Antibody variants against a STAS/SEC14 domain-containing protein from Hyphobacterium

Target: MASGANVTFRVDKSIIDLPGIFQACLLGSNDYRVSIENAQTLVRRFSTAPLNGVILDYSGCTLGHTMQQYNDIAATFGDGLPDGLPFAYVFNEKQVAHVLFMTRLLTGKSLQARAFPSMEEAHAWIIPAAGLYRENREQAA

Starting antibody Fv, numbered sequentially along each chain: VH: QVQLQESGPGLVKPSETLSLTCTVSGGSIDDDVIKFTWIRQSPGKGLEWIGHIYDEEFWYYNPSLKSRLTISIDTSKTQFSLKLSSVTAADTAIYYCVRHLLFEYTNIWGQGTMVTVSS VL: DIQMTQSPSSLSASVGDRVTITCQASQDIKDYFNWYQQKPGKAPKLLIYDASKLQTGVPSRFSGSGSGTDFTFTISSLQPEDIATYFCQHYYVLSTAFGGGTKVEIK

All structures and outcomes here are model predictions, not experimental results.

With the starting design as the baseline, what does VH V33->F/F103->L do?

Result: Predicted affinity falls sharply, and the model finds no reliable pose. In the baseline, V33 in CDR-H1 rests on target A97, L100 and F101, while F103 in CDR-H3 lies against target M67, Y70, A97, H98 and F101. A ring at 33 may crowd this largely nonpolar helical surface, and leucine at 103 may cover too little of it.

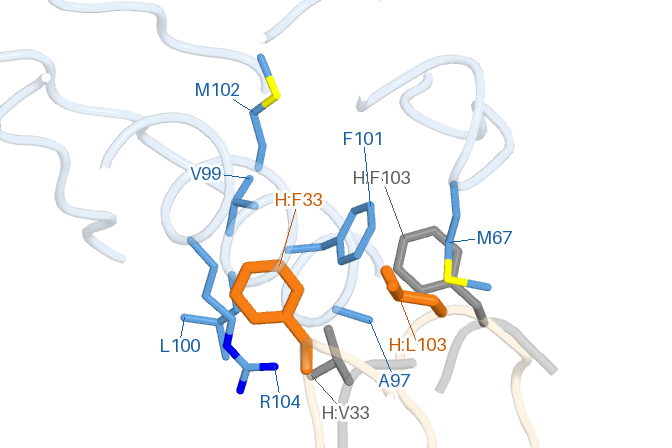
VH V33->F/F103->L overlaid on the baseline pose near target M67, A97, L100 and F101, with old side chains gray, new ones orange and target residues blue. Only one of the repeated predictions is pictured each time, with dashes for its possible hydrogen bonds; a bond that most other predictions lack is treated as absent in the text.

How does VL D31->P/D50->L fare?

Result: It ranks far lower, with no dependable placement. Baseline D31 in CDR-L1 forms a salt bridge with target K94, and D50 in CDR-L2 grazes the same lysine. Removing both carboxylates probably deprives that positive charge of partners, and proline may also distort the loop.

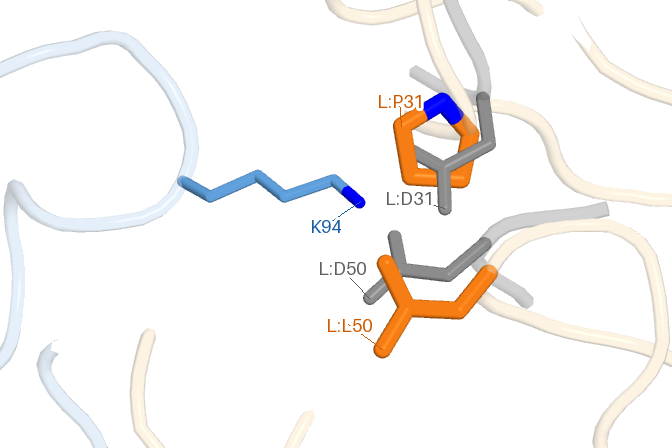
VL D31->P/D50->L overlaid on the baseline pose beside target K94.

What follows from VH F103->M with VL D31->S?

Result: Computed binding goes down steeply, leaving the pose uncertain. Methionine is hydrophobic but lacks the flat face that VH F103 offers the target helices, and serine cannot form the salt bridge to target K94. Either loss could be responsible.

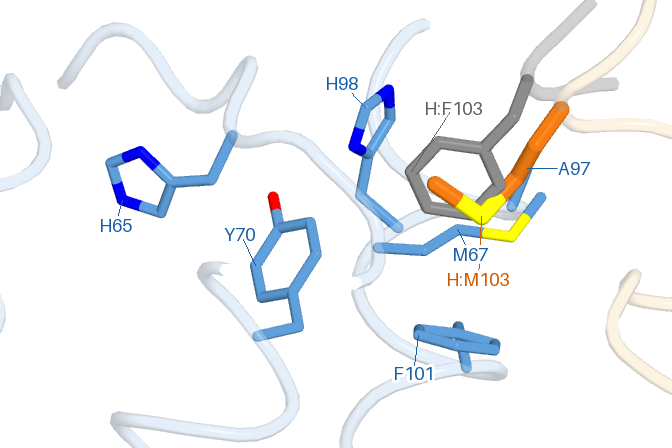
VH F103->M with target M67, Y70, A97, H98 and F101.

What about VH Y60->Q/F103->N with VL Y92->H?

Result: The variant is predicted to destabilize the complex severely, and no clear pose emerges. Baseline VH Y60 only brushes target F91 and P117, as VL Y92 does target E93. The likelier cause is the small, polar asparagine replacing a well-packed ring at VH 103, though it is not tested alone.

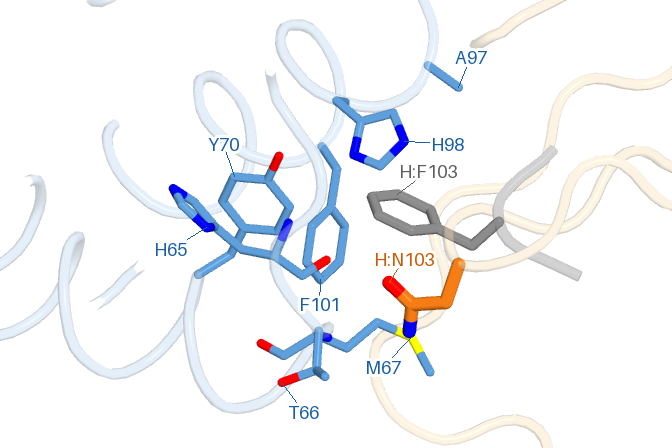
VH F103->N among target M67, Y70, A97, H98 and F101.

Where does VH V33->Y/F103->L with VL Y91->W rank?

Result: Far lower, without a trustworthy pose. It again enlarges VH 33 and shrinks VH 103, plausibly spoiling the fit around target A97 and F101. It also adds bulk in CDR-L3, where VL Y91 lies against target K94.

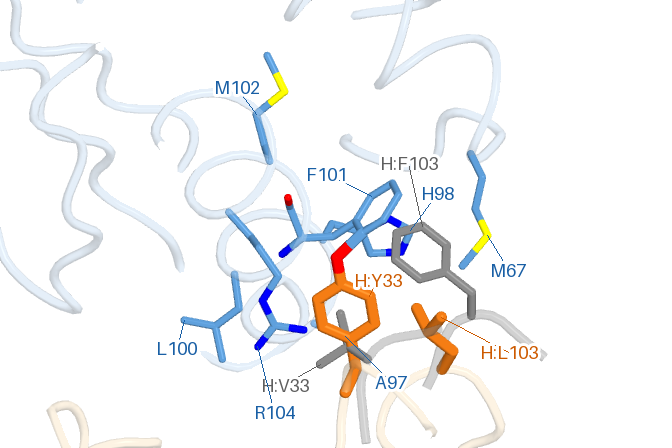
VH V33->Y/F103->L near target M67, A97, L100 and F101.

What is the effect of VH Y54->D with VL L94->F?

Result: The pair is predicted to diminish binding greatly, and the antibody has no settled placement. Y54 in CDR-H2 covers target V96 and L100, nonpolar neighbors poorly suited to aspartate. VL L94 sits against target E93 and P117, where a rigid ring may fit less well.

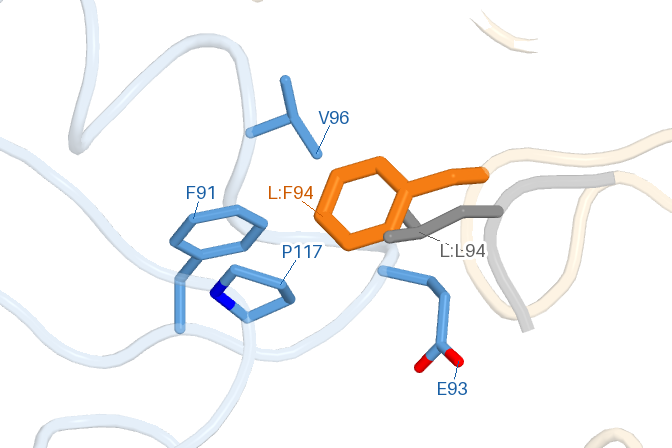
VL L94->F overlaid on the baseline pose near target F91, E93, V96 and P117.

What happens with VH D31->V/D32->S and VL Y91->W?

Result: Predicted affinity falls a long way, with no credible pose. The CDR-H1 aspartates make only glancing contacts, D31 with target M67 and F101, and D32 with target M67 and R104. Both variants carrying VL Y91->W fare badly, so crowding near target K94 is possible, but each has other changes.

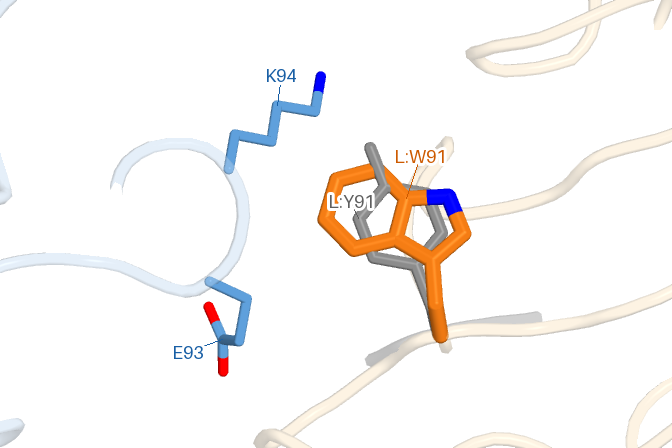
VL Y91->W next to target E93 and K94.

How does VH S28->Y with VL Y92->L/L94->R compare?

Result: Computed binding goes up, and this variant becomes the baseline. VL R94 keeps the contact with target P117 and adds a salt bridge to target E121, suggesting that a long, basic side chain suits this spot. VL L92 settles against target E93, which tyrosine only skimmed, and VL V93 gains packing on target F91, E93 and V96. VH F103 loses target Y70, and VH 28 has no consistent contact before or after. The CDR-L3 changes offer the likeliest explanation, but neither is isolated.

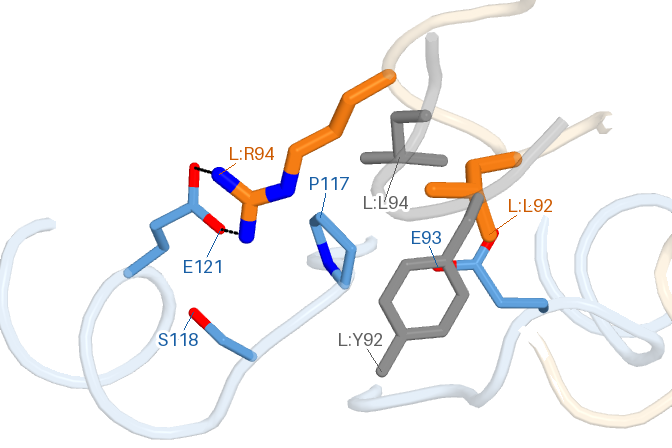
VL Y92->L/L94->R near target E93, P117 and E121, with the old binder overlaid on the new pose.

What does VL D31->Y/R94->K do to this baseline?

Result: The variant ranks lower. Lysine preserves arginine's contact with target P117 and its salt bridge to target E121. Tyrosine at VL 31 lies against target K94 but cannot pair with its charge, so that lost salt bridge is the more likely cause.

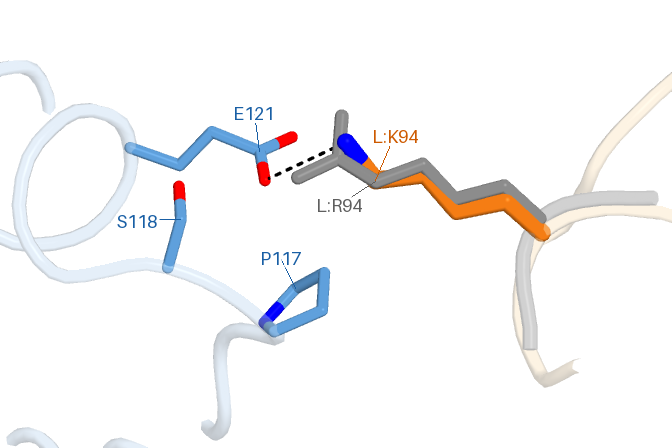
VL R94->K with target P117, S118 and E121.

And VH D31->Q with VL R94->H?

Result: Predicted affinity falls. Histidine, shorter and mostly uncharged, gives up both target P117 and the E121 salt bridge, and only grazes target E93. VH Q31 keeps faint contacts with target M67 and F101 but loses one with R104. The larger loss appears to be at VL 94.

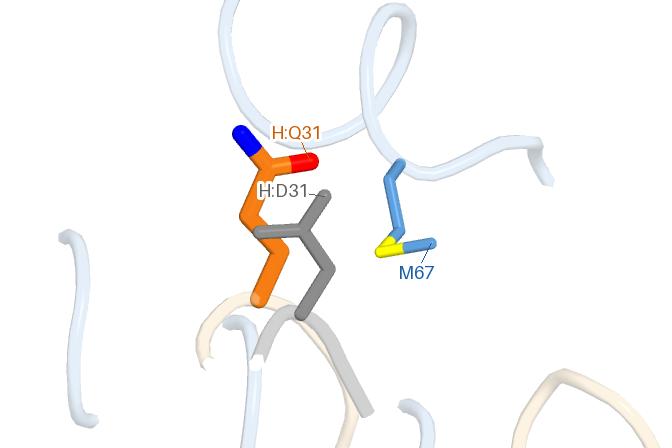
VH D31->Q beside target M67.

What comes of VH E57->G with VL Y32->F/T96->S?

Result: Computed binding goes down. VL F32 lies against target E93 and K94 as tyrosine did, and neither VH 57 nor VL 96 touches the target consistently before or after. Elsewhere, VL R94 loses target P117, while VH D32 gains a backbone hydrogen bond with target R104 and VH E56 meets target L100. These mixed shifts do not clearly explain the drop.

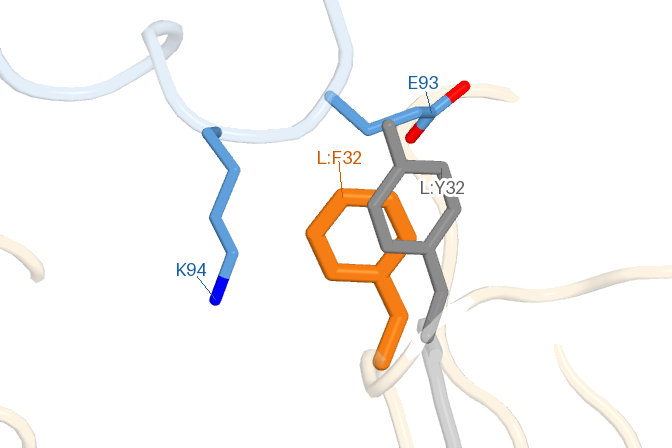
VL Y32->F alongside target E93 and K94.

How does the model judge VH Y54->W with VL D50->Y/V93->K?

Result: It ranks far lower and cannot be placed reliably. In this baseline, VL D50 forms a salt bridge with target K94, which tyrosine cannot do. VL V93 nestles against target F91, E93 and V96, with a backbone hydrogen bond to E93, and a long, charged lysine may not fit there. Tryptophan may also be too bulky over target V96 and L100.

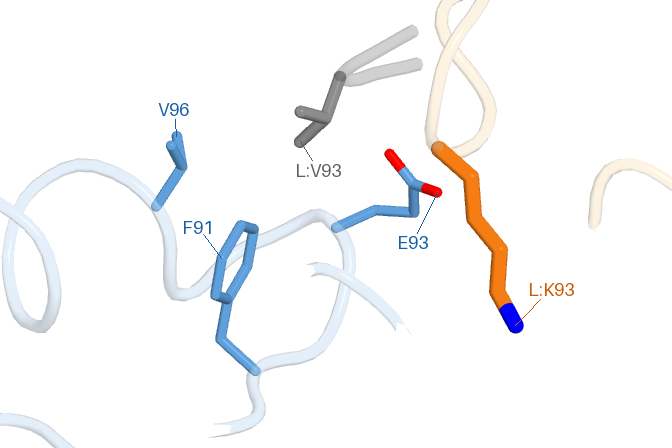
VL V93->K overlaid on the baseline pose near target F91, E93 and V96.

What is expected of VH L102->Y/F103->V?

Result: These CDR-H3 changes are predicted to destabilize the complex markedly, and no firm pose remains. L102 sits against target A97, where tyrosine may lack room, and valine probably cannot span target M67, A97, H98 and F101 as F103 does.

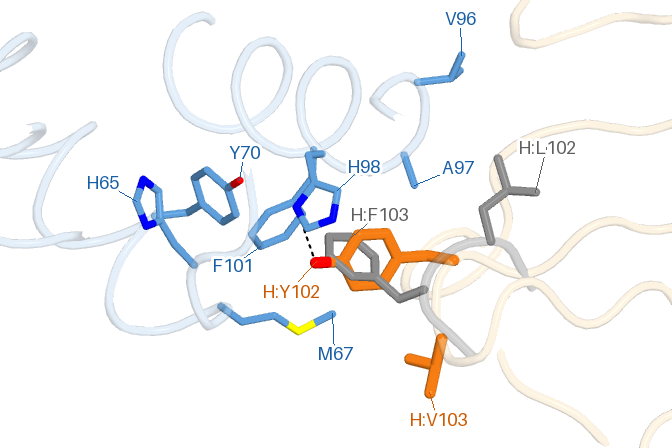
VH L102->Y/F103->V among target M67, A97, H98 and F101.

How does VH F58->L with VL Y32->F turn out?

Result: The pair is predicted to boost binding greatly and is carried forward as the baseline. In CDR-H2, L58 keeps the contact with target L100 but gives up target F91, and neighboring VH E57 now lies against target R114. VL F32 retains target E93 and K94. The smaller leucine may let CDR-H2 settle closer to R114. VL Y32->F also appeared in a lower-ranking variant, which points toward VH F58->L, though neither is tested alone.

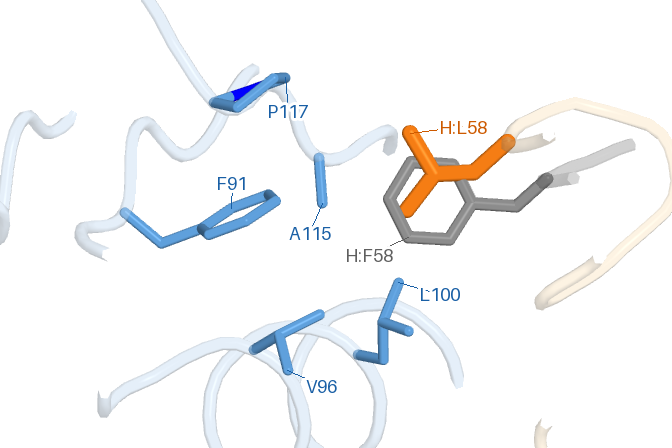
VH F58->L near target F91, V96, L100 and P117.

What difference does VH D31->N/D55->E make?

Result: Predicted affinity is about unchanged, and the baseline stays. N31 rests on target M67 as aspartate did. The longer E55 forms a salt bridge with target R104, whereas D55 only skimmed target L100, and VH L58 picks up target F91. However, VH E57 loses the salt bridge it makes with target R114 in the baseline, so gains and losses may cancel.

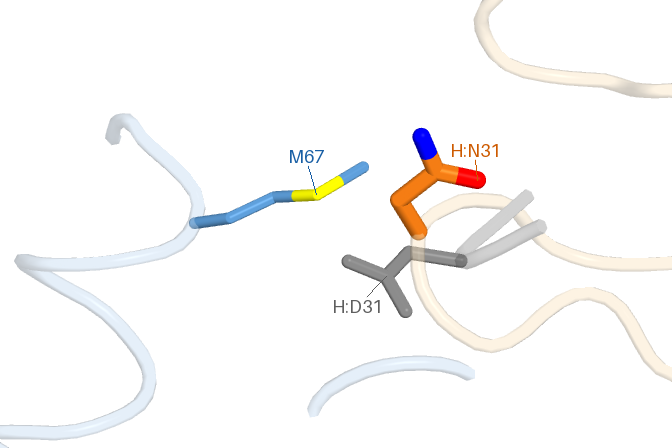
VH D31->N next to target M67.

Where does VL D50->H/L92->D/R94->K land?

Result: Computed binding goes down sharply. H50 loses the salt bridge to target K94. D92 barely reaches target E93, plausibly because like charges repel, and VL V93 loses its backbone hydrogen bond to that glutamate. Lysine at VL 94 again keeps target P117 and E121, so the other changes are the stronger suspects.

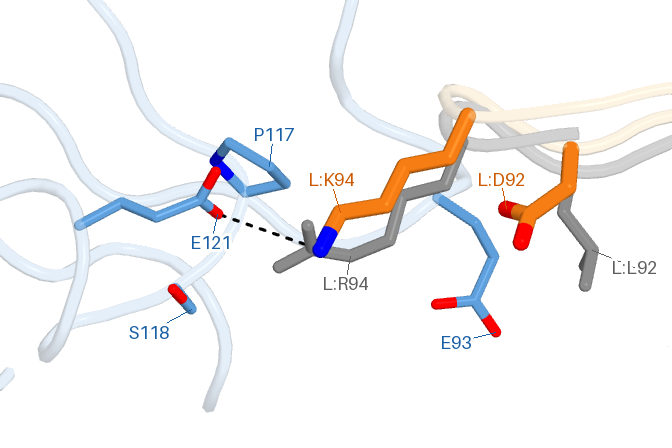
VL L92->D/R94->K near target E93, P117 and E121.

The best design overall carries VH S28->Y/F58->L and VL Y32->F/Y92->L/L94->R. It ranks far higher than the start, with moderate confidence in its predicted interface.

Its sequence: VH: QVQLQESGPGLVKPSETLSLTCTVSGGYIDDDVIKFTWIRQSPGKGLEWIGHIYDEELWYYNPSLKSRLTISIDTSKTQFSLKLSSVTAADTAIYYCVRHLLFEYTNIWGQGTMVTVSS VL: DIQMTQSPSSLSASVGDRVTITCQASQDIKDFFNWYQQKPGKAPKLLIYDASKLQTGVPSRFSGSGSGTDFTFTISSLQPEDIATYFCQHYLVRSTAFGGGTKVEIK

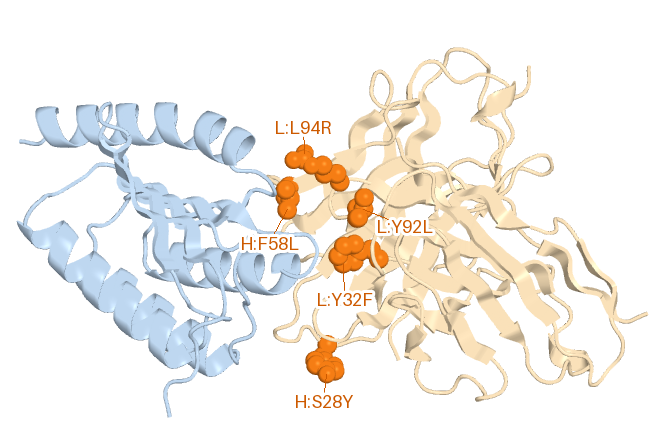
The whole final complex, with the target pale blue, the antibody pale orange and side chains that differ from the start as orange spheres.

What does this target want from a binder? With the caution that changes were always tried in combination, the predictions favor a close hydrophobic fit on the helical patch of target M67, V96, A97, H98, L100 and F101. That means phenylalanine at VH 103, tyrosine at VH 54 and aliphatic side chains at VH 33, 58 and 102.

Around that patch, they favor complementary charges: aspartates at VL 31 and 50 for target K94, glutamate at VH 57 for target R114, and arginine at VL 94 for target E121, where lysine makes the same contacts. Near target E93, they favor nonpolar side chains: phenylalanine at VL 32, leucine at VL 92 and valine at VL 93.

The predictions argue against replacing VH F103, removing either acidic partner of target K94, or putting charge at VL 92 or 93. Larger rings at VH 33, 54 and 102 or VL 91 also appear only in variants that rank far lower.